A glycine, with no side chain to cover its stretch of helix, lay amid the leucines, phenylalanine and polar residues of the binding site. The site belonged to a bacterial transcriptional regulator of the TetR/AcrR family, and the binder was an 89-residue miniprotein.

Target: MSSREVMGRAMDEPRRRSDGEQTHATILETAMRLASIEGLSSLTIGRLAQEVGVSRSGVFAHFRSKQRLQQETIAAAQEVFEREVLGPGLDAPEGLAQLEGFCEAYLSYVERGVFPGGCFFAQLLAEFDGPDGPIHDEVATFQQGGVALLEGLITTAQQQGELDAGVDPGQLAFELYAALELANYFSTLHRDPAIVDRGRTAVQATIANARPAASTPQADATGPTNTV

Starting binder: MKELEKKILKLIKKFGKSDKSDPDFNELIRDIAKAILEFLKIRSKEEVIEEIEEVIEELEENKEDFGLDPGDQFVITFRLKYALRKLRE

A model of the two together, with the target as the first chain:
């Protein structure tokens, strides 16, 4: 127990987690916010110590290295993404509603500024797309997972007749991913959450174009052709 | 190894070793969900949670043993984590 925590401890309510666990979580929350703005590569033990208001040795005791700090920061951000984007998508009814739900949850996550620098993983993709290493591999796996999830949802919607069976799931997933990514990039770059509405329009149009052809009235639409 | 954990791991291994087709992955996800729901009828939430946690641990520790590409591995793991969150609410 640090000397800073001694005052008033006897009168405080019982804690639900240790002071070390609370400090660790606070450091990771700070790390995620800073990395979203400045990049994960810029994150250092010294920078975090300054931002949190603890000693360098205090931060070092939690993480031991820049690499471990980066890895734990990515893991923490992935949990945020799963909670804020992936989970809400699955809360929708199975089929097209889940595909639409994931797209909307992502756009809402960007629009709400859950990370001050925009989507954490979009930042990592741009930062680590070139360098070889474990962070590149982790980010590539995360991106592959996102595409696989979209493809699975598209395939389910096709099986239920909500999307045209002739649509290529990979191509549709790519087009949806592109709309989501550009909405994130432009709204973040211009600090204008209203730009996310262009992403909504693009997603809606892309999905509409992938629906089965509008039904033709079967009984009354078979009138004679007016061809010459 | 517990019955639910064994059933889920068997489903995943069968998928990873098969000639994979587009519908097979969605069917795997549905079969895992069905197994979880069936065991909730006969076991406590706590027992089911513990077995799902063991499946996730096995997938993460022995990735190459299942014949999954990284995307499928990610989705299966996420779906199991999602189930855990719902059970804990």
């Amino acid at each position: 127990m640090s000397s800073r925590e001694v005052m008033g401890r006897a009168m405080d309510e019982p804690r639900r987690r240790s002071d070390g666990e609370q400090t660790h979580a606070t450091i990771l929350e700070t790390a995620m916010r800073l990395a979203s703005i400045e990049g994960l590569s810029s994150l250092t033990i010294g920078r975090l110590a300054q931002e949190v208001g603890v000693s360098r040795s205090g931060v070092f005791a939690h993480f031991r290295s820049k690499q471990r700090l980066q890895q734990e920061t990515i893991a923490a951000a992935q949990e945020v993404f799963e909670r804020e984007v992936l989970g809400p998508g699955l809360d929708a009814p199975e089929g097209l509603a889940q595909l639409e739900g994931f797209c909307e949850a992502y756009l809402s996550y960007v629009e709400r500024g859950v990370f001050p620098g925009g989507c954490f993983f979009a930042q990592l993709l741009a930062e680590f797309d070139g360098p070889d290493g474990p962070i590149h591999d982790e980010v590539a796996t995360f991106q592959q997972g996102g595409v696989a999830l979209l493809e699975g949802l598209i395939t389910t919607a096709q099986q239920q007749g909500e999307l045209d069976a002739g649509v290529d799931p990979g191509q549709l997933a790519f087009e949806l991913y592109a709309a989501l990514e550009l909405a994130n990039y432009f709204s973040t770059l211009h600090r204008d959450p209203a730009i996310v509405d262009r992403g909504r329009t693009a997603v809606q149009a892309t999905i509409a174009n992938a629906r089965p052809a509008a039904s033709t009235p079967q009984a009354d639409a078979t009138g004679p052709t007016n061809t010459v | 190894m517990k019955e639910l954990e064994k059933k889920i791991l068997k489903l995943i291994k069968k998928f990873g070793k098969s000639d994979k087709s587009d519908p097979d992955f969605n069917e795997l996800i549905r079969d895992i969900a069905k197994a979880i729901l069936e065991f909730l009828k006969i076991r406590s939430k706590e027992e089911v949670i513990e077995e799902i946690e063991e499946v996730i641990e096995e997938l993460e520790e022995n990735k190459e043993d299942f014949g999954l590409d990284p995307g499928d591995q990610f989705v299966i793991t996420f779906r199991l984590k999602y189930a855990l969150r719902k059970l804990r609410e």

Binding was never measured; every structure and effect described here came from a prediction model.

The binder's fourth helix ran across that glycine, the target's Gly145, and on past Leu86 and Leu90 toward Asp91. From the binder's second helix, Asn26 hydrogen-bonded to the target's Gly152 and Thr156. Each round made substitutions in the reference, the best design up to that point, and was judged against it.

## Round 1

Lys45Arg changed a residue with no lasting target contact, and Phe74Glu replaced a ring resting on the target's Leu86, Phe142 and Gly145. Together they rendered the binder far less potent in the prediction. No reliable complex emerged, plausibly because a carboxylate is costly to bury against a nonpolar patch.

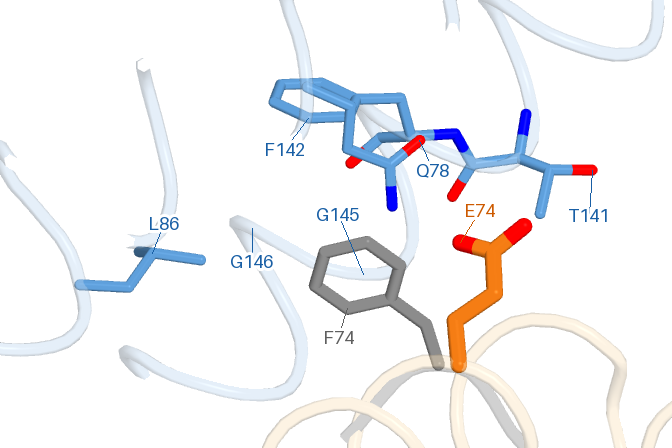
Phe74Glu laid onto the reference pose near the target's Leu86, Phe142 and Gly145, with the old side chain gray, the new one orange and target residues blue. In every panel, a dashed line is a polar contact in that particular model; the text follows the consensus of the predictions, so the two can differ.

## Round 2

Phe74Tyr added a hydroxyl to the same ring, Arg79Asp replaced an arginine lying against the target's Leu90, and Lys86Phe removed the lysine paired with its Asp91. The set greatly weakened predicted binding. The model could not place the binder convincingly; losing positive charges near an acidic residue may have contributed.

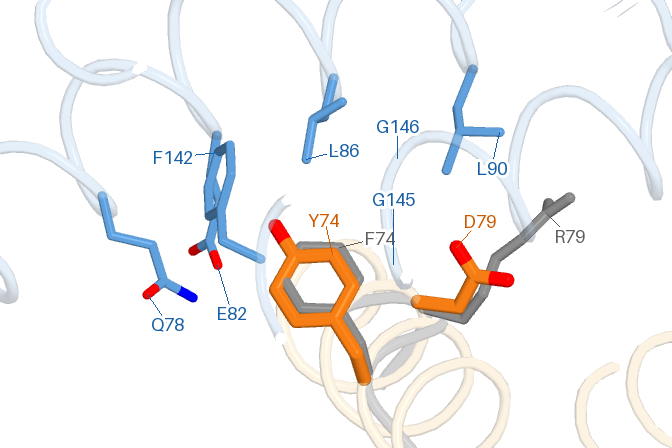
Phe74Tyr and Arg79Asp laid onto the reference pose near the target's Leu86, Leu90 and Phe142.

## Round 3

Phe74Tyr returned with Asp22Leu and Pro70Tyr, at positions that grazed the target's Thr155 and sat on its Thr141, respectively. Given these, the binder was expected to bind worse. Leu22 reached the target's Glu151, Thr155 and Pro169, and Tyr70 stayed on Thr141. Tyr74 hydrogen-bonded to the target's Glu82 but left Leu86, perhaps a poor trade.

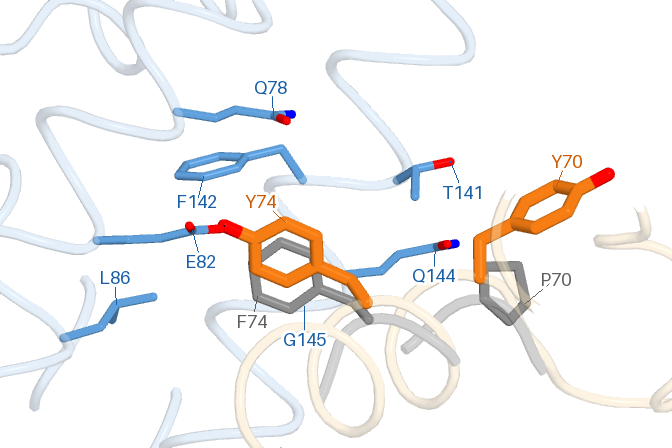
Phe74Tyr and Pro70Tyr with the target's Glu82, Leu86, Thr141 and Phe142.

## Round 4

Asp22Pro changed the aspartate brushing the target's Thr155, Phe25Gln a residue without a stable contact, and Phe74Met the ring over the target's Leu86, Phe142 and Gly145. This variant gained predicted affinity and became the reference.

Met74 lay across the target's Thr141, Phe142 and Gly145. The binder's Pro22 settled on Glu151 and Thr155, its Pro23 on Thr155, and its Asn26 on Gly152, while Gln25 only skimmed Ala148. A flexible nonpolar chain may suit the shallow surface over a glycine, and proline may have steadied the second helix, but the effects could not be separated.

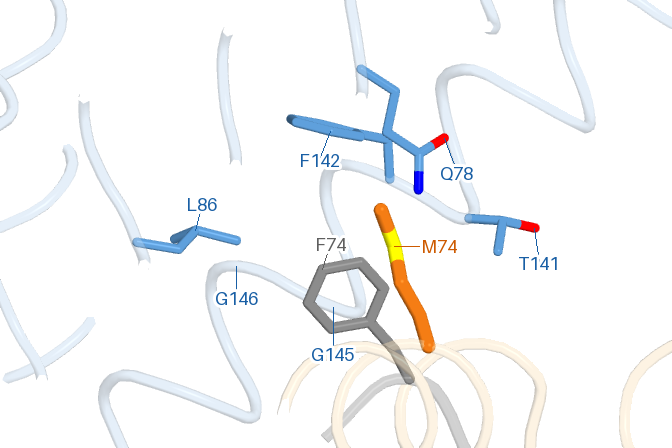
Phe74Met with the target's Leu86, Thr141, Phe142 and Gly145.

## Round 5

Gln25Arg altered the light contact with the target's Ala148, and Ala33Tyr a noncontacting position. Tyr82Ser removed a ring that covered the target's Gly87 and Leu90 and hydrogen-bonded to Asp91 and the Leu90 backbone. By the model, these probably impaired binding severely. The binder took a different pose, with Ser82 and Tyr33 unengaged and Arg25 just reaching the target's Leu149 and Leu153. Serine was presumably too short to replace tyrosine.

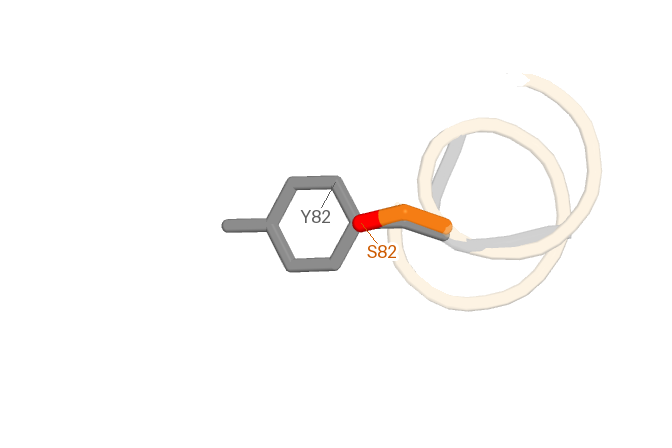
Tyr82Ser, with the old binder laid onto the new pose and no target residue near enough to draw.

## Round 6

Asn26Ser shortened the residue bonded to the target's Thr156 and Gly152 backbone; Leu87Gly and Arg88Gln changed binder residues off the interface. They rendered the binder less potent in the model. The pose shifted, and Ser26 bonded to the target's Thr156 and Gln159 but lost Gly152, although the binder's Gln25 found the Ala148 backbone. Either the shorter reach or a helix-loosening glycine could have been responsible.

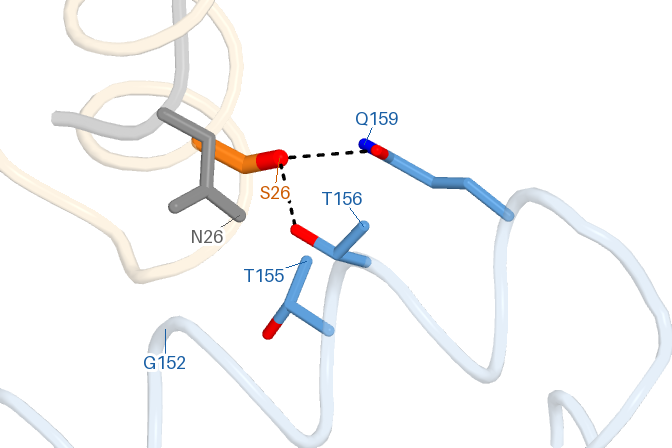
Asn26Ser with the target's Gly152, Thr156 and Gln159.

## Round 7

Arg79Ile and Tyr82Leu replaced both residues flanking the target's Leu90, alongside Glu89Leu at the binder's free end. The combination sharply weakened predicted binding. No dependable pose remained. Nonpolar bulk alone seemed insufficient here, and leucine could not supply tyrosine's hydrogen bonds.

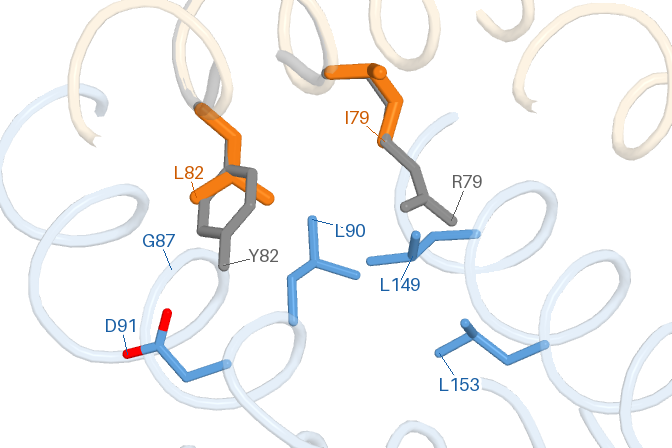
Tyr82Leu and Arg79Ile laid onto the reference pose near the target's Gly87, Leu90 and Asp91.

## Round 8

Pro70Met changed the proline on the target's Thr141, and Glu89Met the unengaged last residue. With this pair, the binder was predicted to bind worse. Met70 still touched Thr141 and Met89 held nothing, so the contacts offered no explanation. Proline may have helped start the fourth helix.

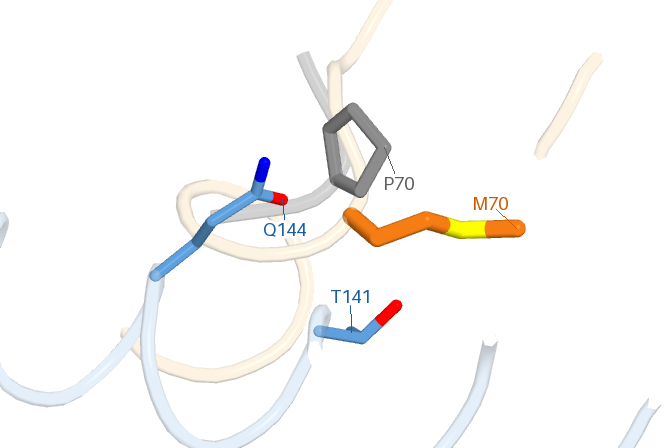
Pro70Met with the target's Thr141 and Gln144.

## Round 9

Gln73Tyr changed a position with no regular target contact, and Lys81Arg a lysine salt-bridged to the target's Glu82. The variant gained computed affinity and was carried forward as the reference. Arg81 kept the bridge and also lay against Glu82, while the binder's Pro70 picked up Gln144. The broad guanidinium may have fitted the glutamate better, though Tyr73, still out of contact, could have helped indirectly.

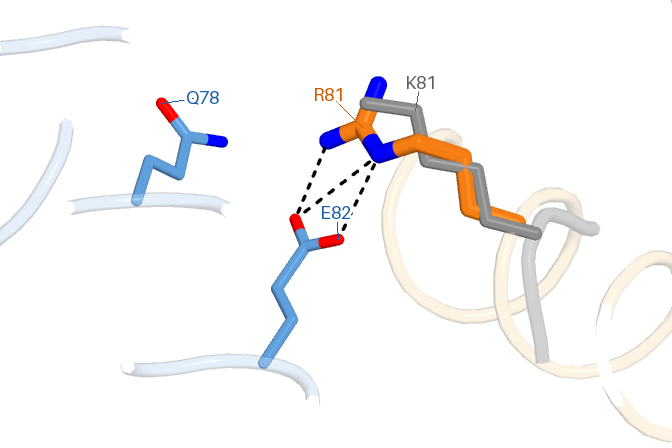
Lys81Arg with the target's Gln78 and Glu82.

## Round 10

Lys63Arg changed a noncontacting loop residue, and Arg79Tyr the arginine on the target's Leu90. In the model, they probably made no real difference to binding, and the reference stayed. Tyr79 touched the target's Leu90 and Leu149, the binder's Phe78 reached Gly145, and Arg63 grazed Thr141. A large side chain at binder position 79 could apparently serve without a charge.

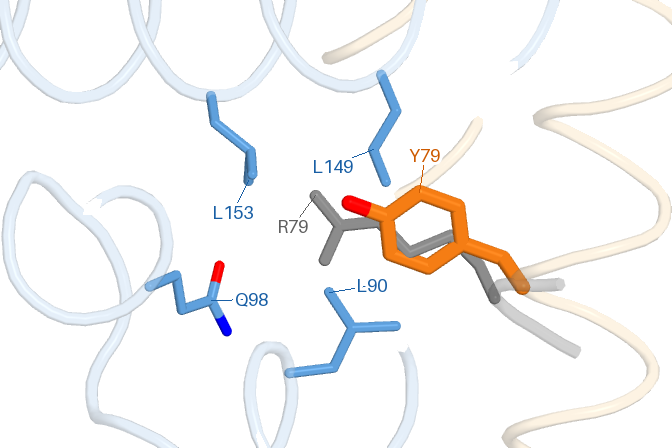
Arg79Tyr with the target's Leu90 and Leu149.

## Round 11

Pro22Gln, Arg79Val and Arg81Leu replaced residues resting on the target's Glu151 and Thr155, on Leu90, and on Glu82, respectively. They rendered the binder much less potent by prediction. The complex was no longer modelled with any certainty, perhaps because separate footholds, including a salt bridge, were disturbed at once.

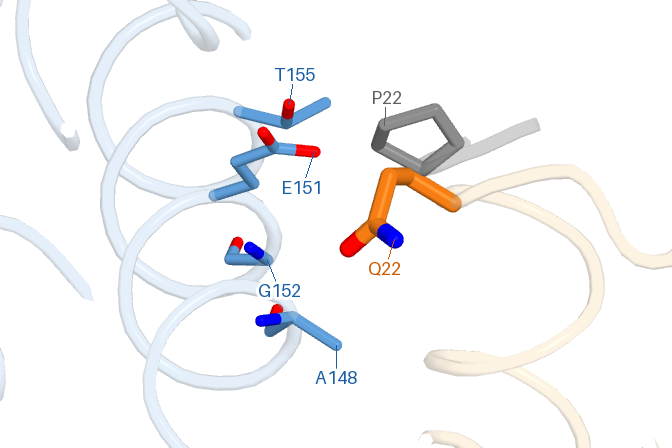
Pro22Gln with the target's Glu151, Gly152 and Thr155.

## Round 12

Pro23Lys replaced a proline on the target's Thr155, Gly71Ala a glycine close to its Gln144, Gly145 and Ala148, and Arg85Val another partner of its Glu82. These markedly weakened predicted binding. Val85 lost contact, Lys23 only brushed the target's Gln159, and Ala71 pressed on Gln144, which the binder's Pro70 gave up. The binder's Phe78 moved from Glu82 to Gly145. The lost salt bridge and a crowding methyl group were both plausible causes.

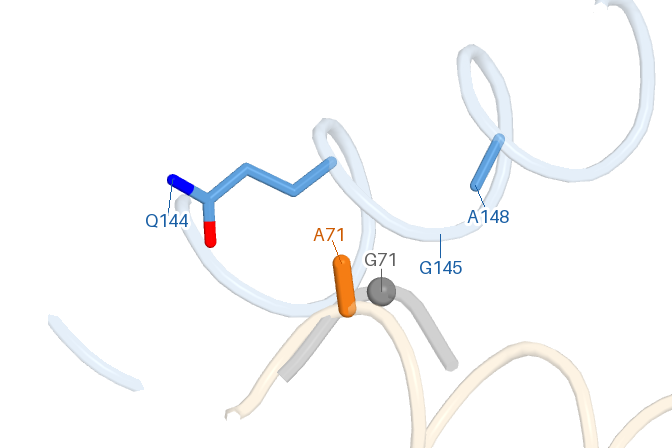
Gly71Ala with the target's Gln144, Gly145 and Ala148.

## Round 13

Gln25Met changed the residue skimming the target's Ala148, while Tyr82Ala and Lys86Glu replaced both partners of its Asp91. Given these, the binder was expected to bind far worse. It adopted another pose, with none of the new residues engaged. Glutamate would likely have repelled Asp91, compounding the loss of the ring.

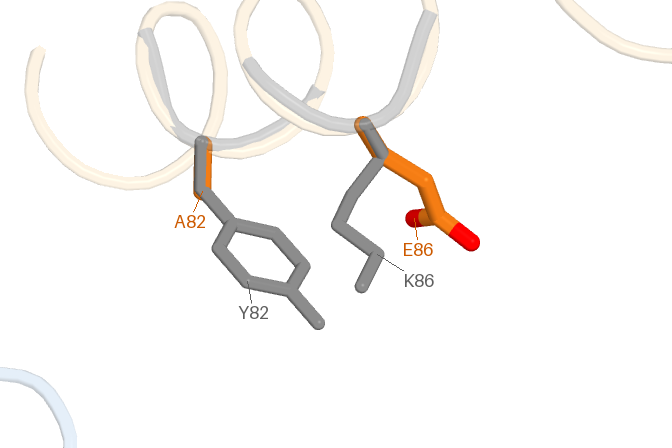
Tyr82Ala and Lys86Glu, with the old binder laid onto the new pose and no target residue near enough to draw.

## Round 14

Arg30Met removed a salt bridge to the target's loop residue Glu94, and Tyr82Gly stripped away the side chain over its Gly87, Leu90 and Asp91. The variant lost much of its predicted affinity. No trustworthy pose was found, consistent with both residues securing this edge of the site.

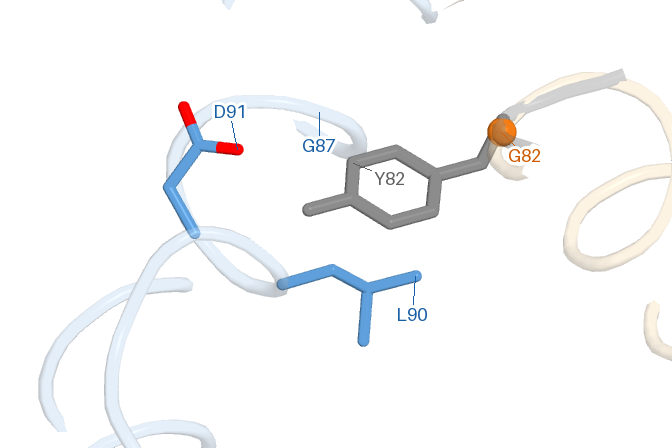
Tyr82Gly laid onto the reference pose near the target's Gly87, Leu90 and Asp91.

## Round 15

Gln25Thr again changed the residue near the target's Ala148, Phe78Ile replaced a ring spanning its Glu82, Leu86 and Leu90, and Tyr82Trp enlarged the ring beside its Asp91. Going by the prediction, they probably impaired binding badly. Ile78 retained only Leu86, and Thr25 made no lasting contact. Trp82 kept Leu90 and Asp91 but lost Gly87 and the backbone bond. The pose shifted and the binder's Pro22 and Pro23 came away, suggesting that ring shape helped seat the whole binder.

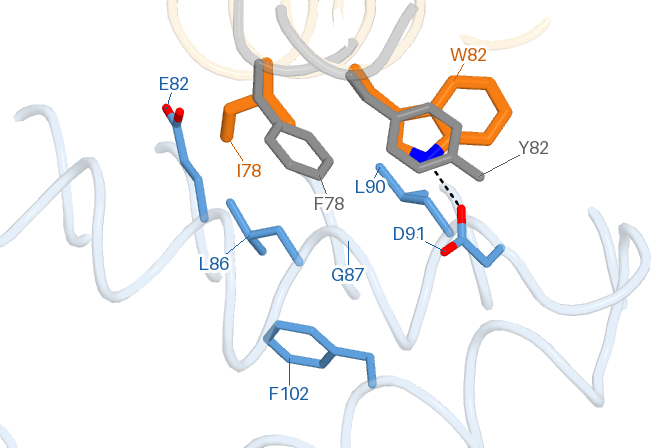
Tyr82Trp and Phe78Ile with the target's Leu86, Gly87, Leu90 and Asp91.

## Round 16

Phe78Tyr, Arg79Lys and Arg81Gln altered residues covering the target's Glu82, Leu86 and Leu90. Together they rendered the binder far less potent in the computation. It had no convincing placement. Conservative as they looked, they put a hydroxyl near leucines, narrowed a side chain and removed a charge, any of which might have mattered.

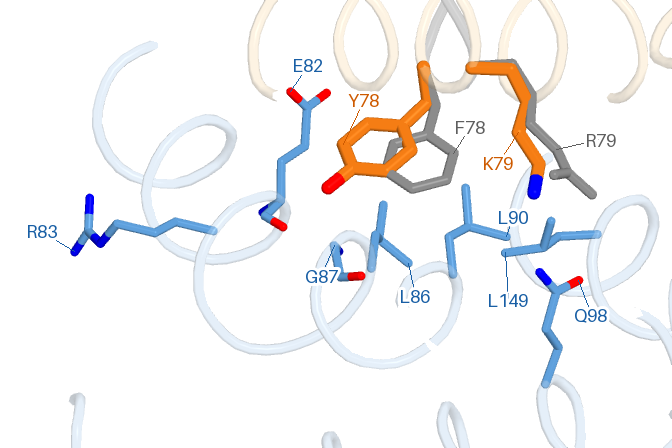
Phe78Tyr and Arg79Lys laid onto the reference pose near the target's Glu82, Leu86 and Leu90.

## Round 17

Pro22Ala trimmed the residue on the target's Glu151 and Thr155, and Arg79Thr the one on its Leu90. The pair greatly weakened predicted binding. Ala22 scarcely reached its partners, Thr79 lost Leu90, and the binder's Pro70 left Gln144. Both new side chains were probably too small to cover those surfaces.

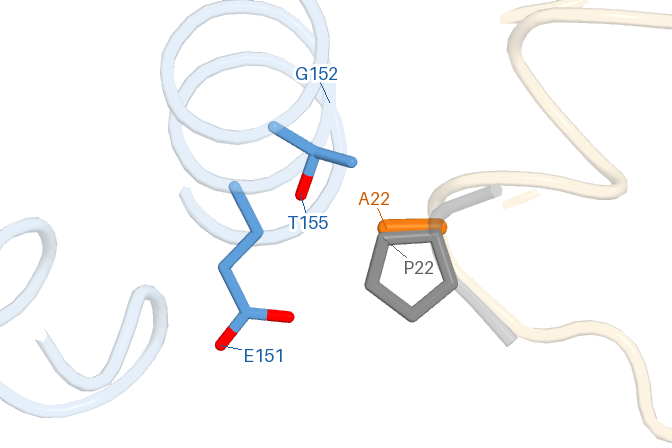
Pro22Ala with the target's Glu151, Gly152 and Thr155.

## The final design

The best design came from round 9 and carried Asp22Pro, Phe25Gln, Gln73Tyr, Phe74Met and Lys81Arg. It was predicted to bind far better than the starting binder, with a confidently modelled interface.

Final binder: MKELEKKILKLIKKFGKSDKSPPDQNELIRDIAKAILEFLKIRSKEEVIEEIEEVIEELEENKEDFGLDPGDYMVITFRLRYALRKLRE

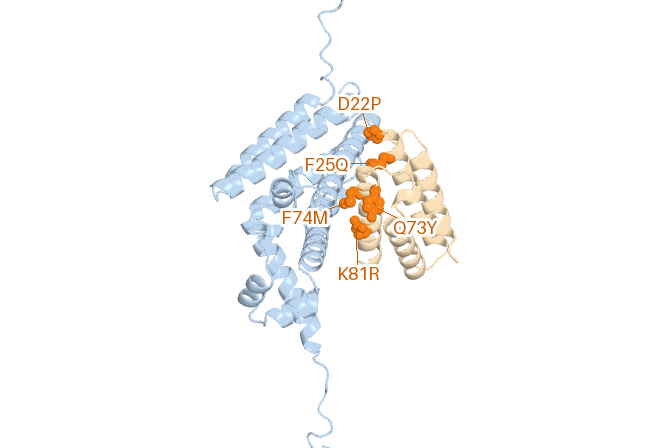
The whole final complex, with the target pale blue, the binder pale orange and the side chains that differ from the start as orange spheres.

Substitutions always came in groups, so preferences at single positions remained inferences. The predictions favored a nonpolar center: the binder's Met74 over the target's Phe142 and Gly145, Val75 on Ala148 and Leu149, and Phe78 on Leu86 and Leu90. Binder position 79 suited a large side chain, arginine or tyrosine, against Leu90. Tyr82 combined packing with hydrogen bonds, and every variant replacing it fared far worse.

Around that center, the predictions favored positive charges facing the target's acids: Arg81 and Arg85 at Glu82, Lys86 at Asp91, and Arg30 at Glu94. They also favored the binder's Pro22, Pro23 and Asn26 along the target helix from Glu151 to Thr156, and its compact Pro70 and Gly71 near Gln144. They argued against polar groups at binder position 74, short or aliphatic side chains at 79, and removing or reversing the charges at the rim.